The target is a winged helix-turn-helix transcriptional regulator from Bacteroidota.

Target sequence: MSDEKNTYCKCLYYSANALARIITKIAEEEFVVVNLAPSYAFVVMTVNKRPGLLAGELAEIMMLTPSTVTRLLEKLENQQLVKRHTEGRITMIYPTPKSVEINQEIQAAWFKLYTRYTDILGKEFAQQLTEDIFISAVKLDTK

Starting minibinder: NFVKEAFKIMYEMLDNLDDDEEFKKLLKRLKELIEKIKKSKKKNSKKAKELIKILEDFIDFVLFLRKRSQQ

Folding the sequences together gives this model.
């Protein structure tokens, strides 16, 4: 290990971003079979779980900005994977027959992603790490 | 067959993560299926051992998904 790497890995920003890049690549590999980036696949799965979910609720669930959610939904609607219905200032999100068809493949990819990193890291360590990362994100996300 | 029944239960469990009563019924059914496989004539086959591992890993997965986290 280089002297610089040994020092930088002590910084939460450095190590968290290294892990994010690595886990993203692993997730992309498992989700290839559904032809959908993991972030989009999670949106599709959420919409299938909660038909009629509000765009604001989706932003909260995904921990994304409203503008990011709008862009994701536009892409998914163009692919006929979701359908938006707007009344006034409220946008409701619905699944489509196409998204219902692929939902089980998405869930299978999600489970395969889980088993892949738990087999490498060990189940107890991976679960604790997952909880610690999420709790840290919540604590650090000051508004 | 064991594989078809297993996948049916697994997907039903994912659809019922928020329903404590239905989830517990499905978990019991899945654990019973694992025991049936362990008592089968092919329990030592490569396929049976692989299916048992998949099902045990899946139980771990869904139990973790149901854990309450602070937000």
């Amino acid at each position: 290990m280089s002297d610089e790497k040994n020092t930088y890995c002590k910084c939460l920003y450095y190590s968290a971003n290294a892990l994010a890049r690595i886990i993203t690549k692993i997730a992309e590999e498992e989700f290839v079979v559904v032809n959908l980036a993991p972030s989009y696949a999670f949106v599709v799965m959420t919409v299938n779980k909660r038909p009629g979910l509000l765009a604001g609720e989706l932003a909260e669930i995904m921990m994304l900005t409203p503008s990011t959610v709008t862009r994701l939904l536009e892409k998914l609607e163009n692919q006929q994977l979701v359908k938006r219905h707007t009344e006034g200032r409220i946008t409701m999100i619905y699944p489509t027959p196409k998204s219902v068809e692929i939902n089980q493949e998405i869930q299978a990819a999600w489970f395969k992603l889980y088993t892949r990193y738990t087999d490498i890291l060990g189940k107890e360590f991976a679960q604790q790490l997952t909880e610690d990362i999420f709790i840290s994100a919540v604590k650090l996300d000051t508004k | 067959n064991f594989v078809k029944e297993a996948f049916k239960i697994m997907y039903e469990m994912l659809d019922n993560l928020d329903d404590d009563e239905e989830f517990k019924k499905l978990l019991k059914r899945l654990k019973e299926l694992i025991e049936k496989i362990k008592k089968s004539k092919k329990k030592n086959s490569k396929k049976a051992k692989e299916l048992i591992k998949i099902l045990e890993d899946f139980i771990d997965f869904v139990l973790f998904l149901r854990k309450r986290s602070q937000q």

Nothing here is measured in a lab: all structures and effects on binding are computed predictions.

## Step 1: K53H/F64Y

K53H/F64Y, both in the binder's third helix, is expected to reduce affinity sharply. H53 loses the lysine's salt bridge to target D119. F64 rests against target Q127, T130 and E131, but the more polar tyrosine keeps only Q127, and binder K67 loses its salt bridge to E131. The starting design remains the current lead.

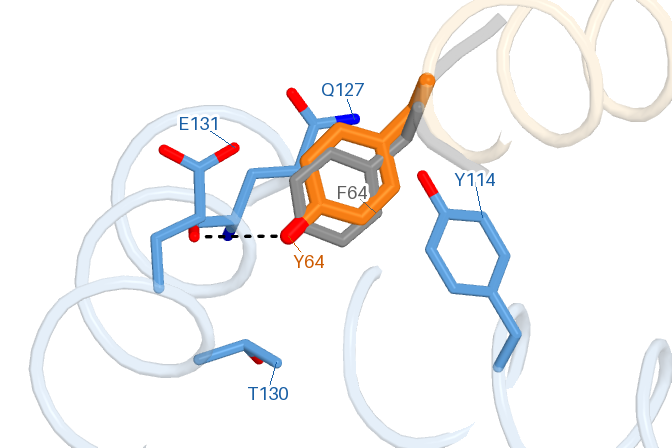
F64Y, with the old side chain in gray, the new one in orange, and target Y114, Q127, T130 and E131 in blue. The close-ups each come from a single predicted structure, whose polar contacts are dashed; the text counts only contacts that most of the models share.

## Step 2: K53P/F61M

A large drop in affinity is predicted for K53P/F61M, and the variant cannot be placed reliably on the target. Proline removes the charge that pairs with target D119 and may distort helix 3. Methionine replaces a ring nestled against the target's aromatic W110, F111 and Y114. Either could be responsible.

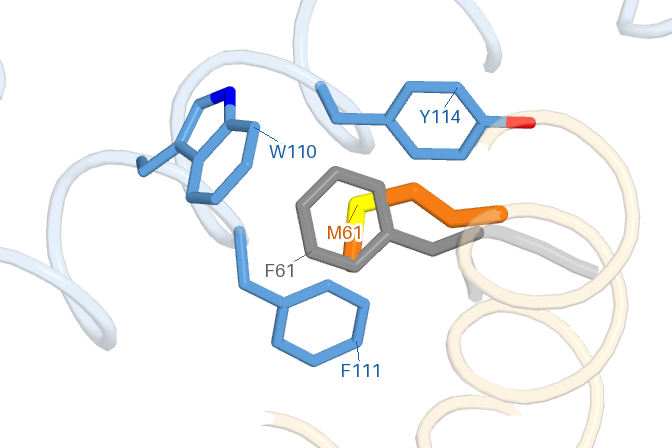
F61M overlaid on the lead's pose, with target W110, F111 and Y114.

## Step 3: L14D/D57G

L14D/D57G is expected to reduce affinity greatly. In helix 1, D14 still meets target Q107, but puts a charge where leucine was nonpolar. G57 only grazes target F111 and Y114, and binder I54 loses F111. Removing the aspartate near the like-charged target D119 might help, but lost packing and glycine's flexibility may cost more.

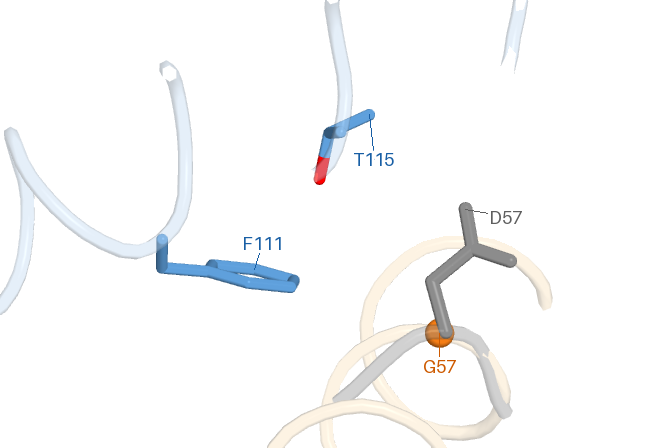
D57G beside target F111 and T115.

## Step 4: Y11F/F58M

Y11F/F58M is expected to enhance affinity, and it becomes the current lead. Where Y11 touches target Q104, F11 also reaches Q107 and A108. M58 keeps its predecessor's contact with target F111. Elsewhere, binder F7 settles against target A108 and F111, and binder D57 against T115. The helices seem to fit more closely, though neither substitution can take sole credit.

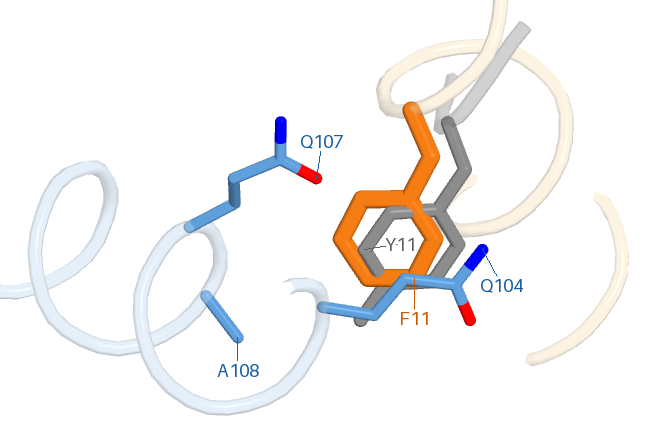
Y11F beside target Q104, Q107 and A108.

## Step 5: F61L/F64L

With F61L/F64L, predicted affinity falls steeply, and no dependable binding mode emerges. In the lead, F61 lies against target W110, F111 and Y114, while F64 covers Q127, T130 and E131. Leucine is also hydrophobic, so the size or flatness of at least one ring probably matters.

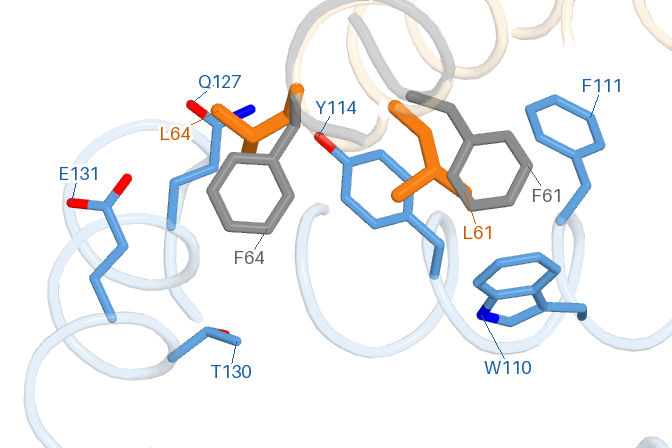
F61L/F64L overlaid on the lead's pose, with target W110, F111, Y114, Q127, T130 and E131.

## Step 6: M58E/D60I

M58E/D60I is expected to reduce affinity severely, leaving the binder's position uncertain. Glutamate would press a charge against target F111, where methionine offers a nonpolar surface. Isoleucine removes an acidic group beside the positive target K123. Both look like chemical mismatches.

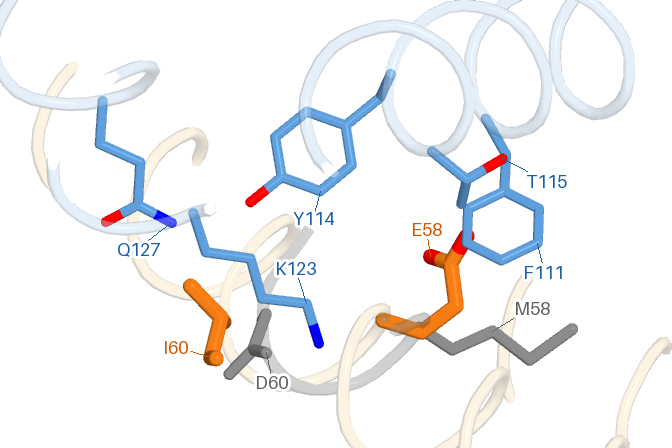
M58E/D60I overlaid on the lead's pose, with target F111, Y114, T115, K123 and Q127.

## Step 7: M10I/D60I

Much weaker binding is predicted for M10I/D60I, again without a trustworthy pose. Binder M10 leans on target F111, and a stiffer, branched isoleucine may fit poorly there. Sharing D60I with step 6 casts suspicion on losing the aspartate near target K123, but that substitution is never tested alone.

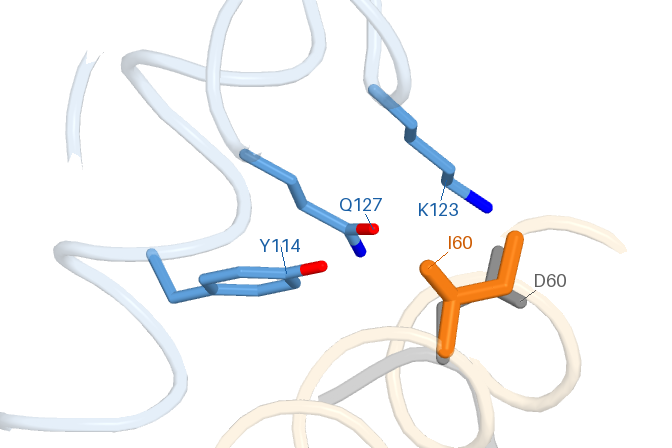
D60I overlaid on the lead's pose, with target Y114, K123 and Q127.

## Step 8: F61W/F64M

F61W/F64M is expected to cut affinity heavily and yields no convincing complex. Tryptophan may be too bulky for the space by target W110, F111 and Y114, while methionine lacks the flat face that F64 presents to target Q127, T130 and E131.

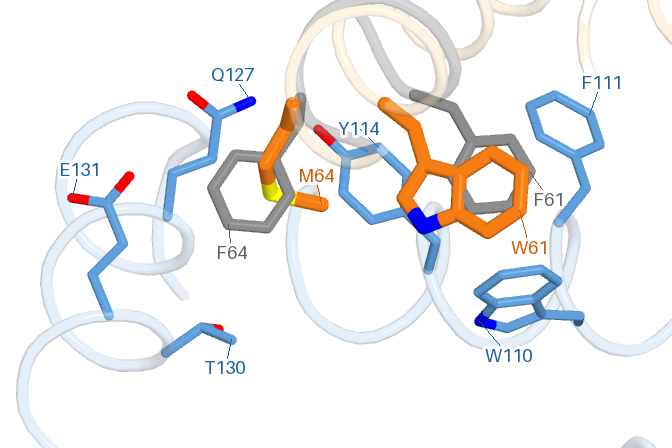
F61W/F64M overlaid on the lead's pose, with target W110, F111, Y114, Q127, T130 and E131.

## Step 9: A6G/F11Y

A6G/F11Y leaves predicted affinity essentially unchanged, so the current lead stays. Binder position 6 makes no lasting contact either way, and Y11 touches target Q104, Q107 and A108 just as F11 does. The hydroxyl appears tolerated, hinting that step 4 may owe more to F58M.

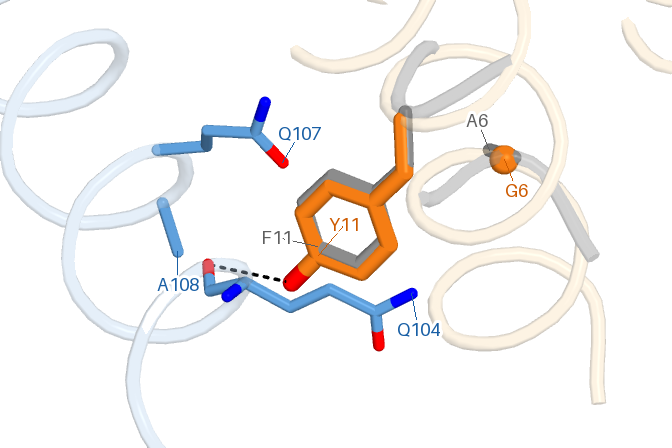
A6G/F11Y with target Q104, Q107 and A108.

## Step 10: L14M/N44D

Affinity is expected to rise with L14M/N44D, and both substitutions carry forward. M14 keeps leucine's contact with target Q107 and extends to W110, while binder D15 gains a hydrogen bond to Q107. Methionine's longer reach is a plausible cause. Binder position 44 sits in a loop with no steady hold on the target, though it could act indirectly.

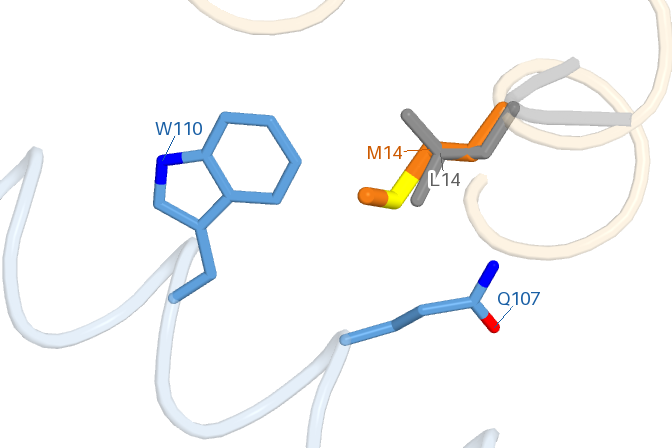
L14M beside target Q107 and W110.

## Step 11: F7Y/R68M

F7Y/R68M is expected to enhance affinity and takes over as the current lead. Y7 preserves the ring's contacts with target A108 and F111. Near the end of helix 3, M68 lies against target E131, whereas arginine had no stable partner. That added packing may contribute, although binder D15 loses a backbone hydrogen bond with target K49.

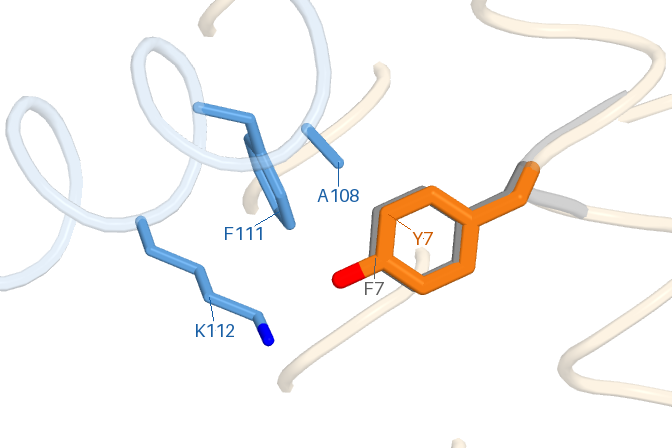
F7Y beside target A108, F111 and K112.

## Step 12: F61M/L65N

The prediction for F61M/L65N is a large loss of affinity. M61 still touches target W110, F111 and Y114, and N65 still touches W110, but binder M14 and D15 both let go of target Q107. Keeping the same neighbors may not be enough: methionine lacks an aromatic face, and polar asparagine probably suits W110 less well than leucine does.

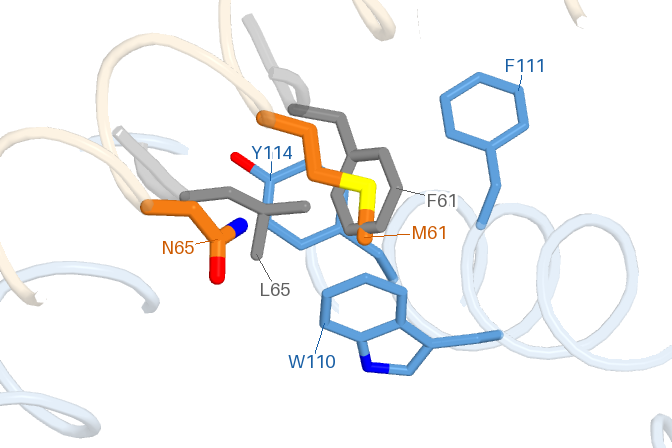
F61M/L65N beside target W110, F111 and Y114.

## Step 13: F11W/F64L

F11W/F64L is expected to reduce affinity. W11 adds a hydrogen bond to the backbone of target Q104 but gives up A108. L64 meets target Y114 in place of Q127, T130 and E131. Binder D15 loses its hydrogen bond to Q107, and binder D60 parts from Y114. A salt bridge from D60 to target K123 and packing of binder M68 on W110 apparently fail to compensate.

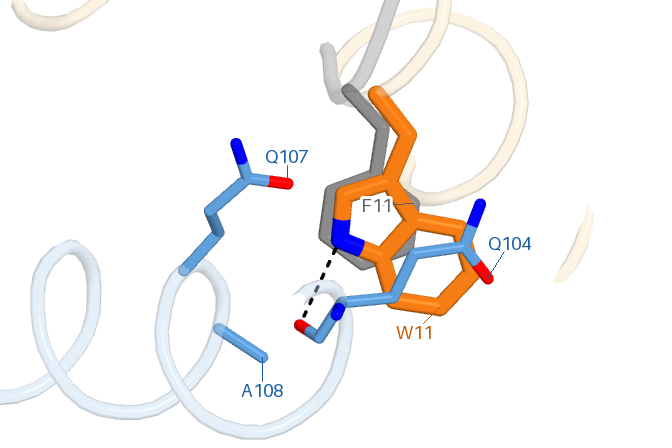
F11W beside target Q104, Q107 and A108.

## Step 14: M14H/F61E

Predicted affinity plunges with M14H/F61E, and the binder finds no reliable placement. Glutamate would bury a charge among target W110, F111 and Y114, which is likely costly. Histidine may also fail to reproduce methionine's flexible fit against target Q107 and W110.

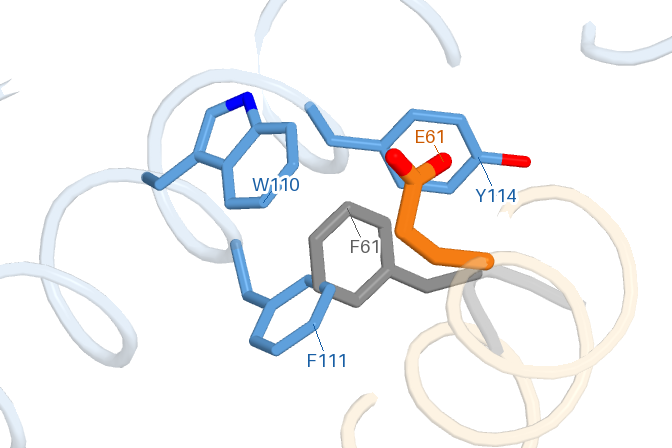
F61E with target W110, F111 and Y114.

## Step 15: F61L/M68Y

F61L/M68Y is expected to reduce affinity strongly. L61 holds on to target F111 and Y114 but loses W110, while Y68 retains methionine's contact with target E131. This points toward the smaller side chain at 61, though the tyrosine could share the blame.

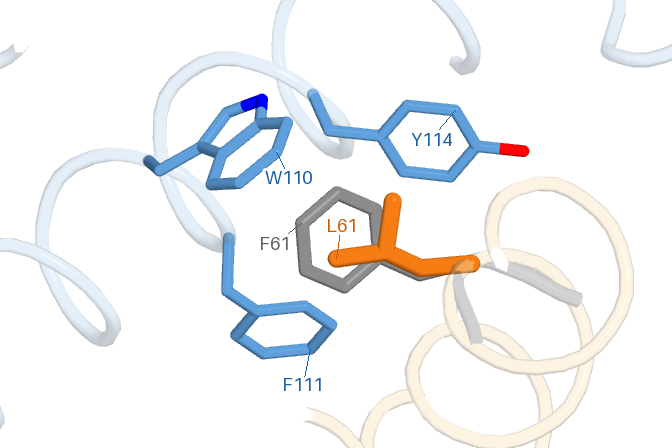
F61L beside target W110, F111 and Y114.

## Step 16: F11I/D57T

Lower affinity is expected from F11I/D57T. I11 no longer reaches target A108. T57 touches target F111, Y114 and T115 and avoids the like charge of D119, but forfeits the aspartate's salt bridge to K123. Binder D60 pairs with that lysine instead, losing its hydrogen bonds to target Y114 and Q127. The trade may be a poor one.

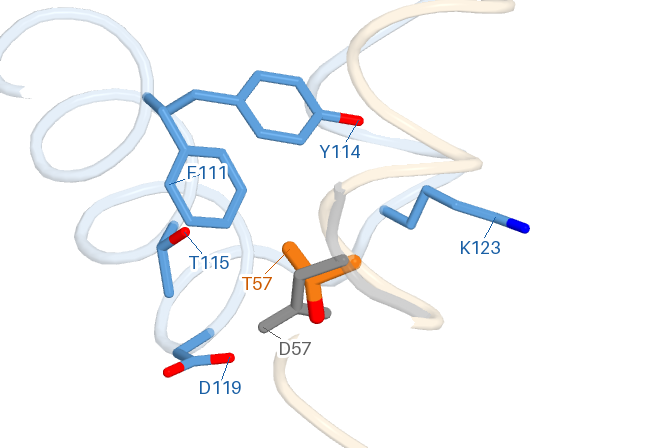
D57T beside target F111, Y114, T115, D119 and K123.

## Step 17: D60E/F64Y

D60E/F64Y is expected to reduce affinity. The longer E60 keeps target K123 and Q127 but loses the hydrogen bond and packing with Y114. Y64 touches target Y114 and Q127, leaving T130 and E131 as it does in step 1. Even conservative substitutions seem to disturb this patch.

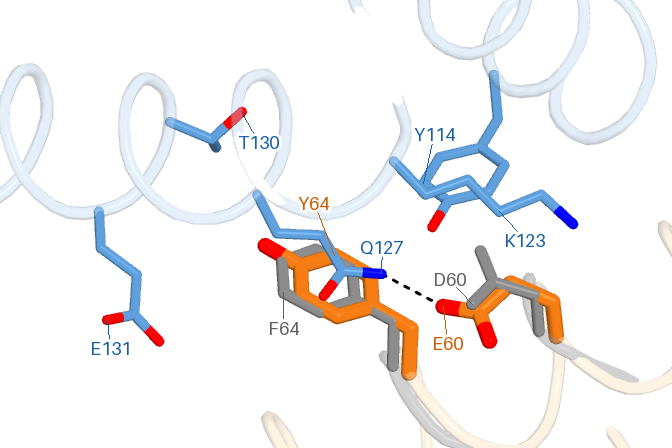
D60E/F64Y beside target Y114, K123, Q127, T130 and E131.

## What this target wants

The best design is the lead from step 11, carrying F7Y/Y11F/L14M/N44D/F58M/R68M. It is predicted to bind far better than the starting design, through a confidently modelled interface.

Final sequence: NFVKEAYKIMFEMMDNLDDDEEFKKLLKRLKELIEKIKKSKKKDSKKAKELIKILEDMIDFVLFLRKMSQQ

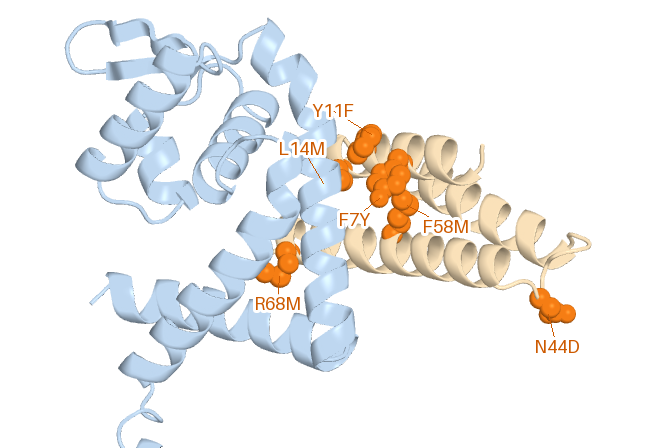
The final complex, with the target in pale blue, the binder in pale orange, and side chains that differ from the start as orange spheres.

The predictions favor a binder that covers the target's W110, F111 and Y114 with well-fitted nonpolar side chains. Binder F61 is central, supported by M10, M14, M58 and L65. Every variant replacing F61 fares far worse, although each carries a second substitution. Phenylalanine is also preferred at binder position 64, where no tested replacement is seen to keep target T130 and E131.

On helix 1, the predictions favor phenylalanine or tyrosine at positions 7 and 11, both reaching target A108. Polar residues complete the interface: binder D15 hydrogen-bonds to target Q107, and binder D60 to Y114 and Q127. Binder K53, D57 and K67 pair with target D119, K123 and E131, respectively, and binder M68 adds packing on E131.

The same predictions argue against charged or strongly polar replacements in the nonpolar core, proline or glycine within helix 3's binding face, and resizing the side chains at binder positions 60, 61 and 64.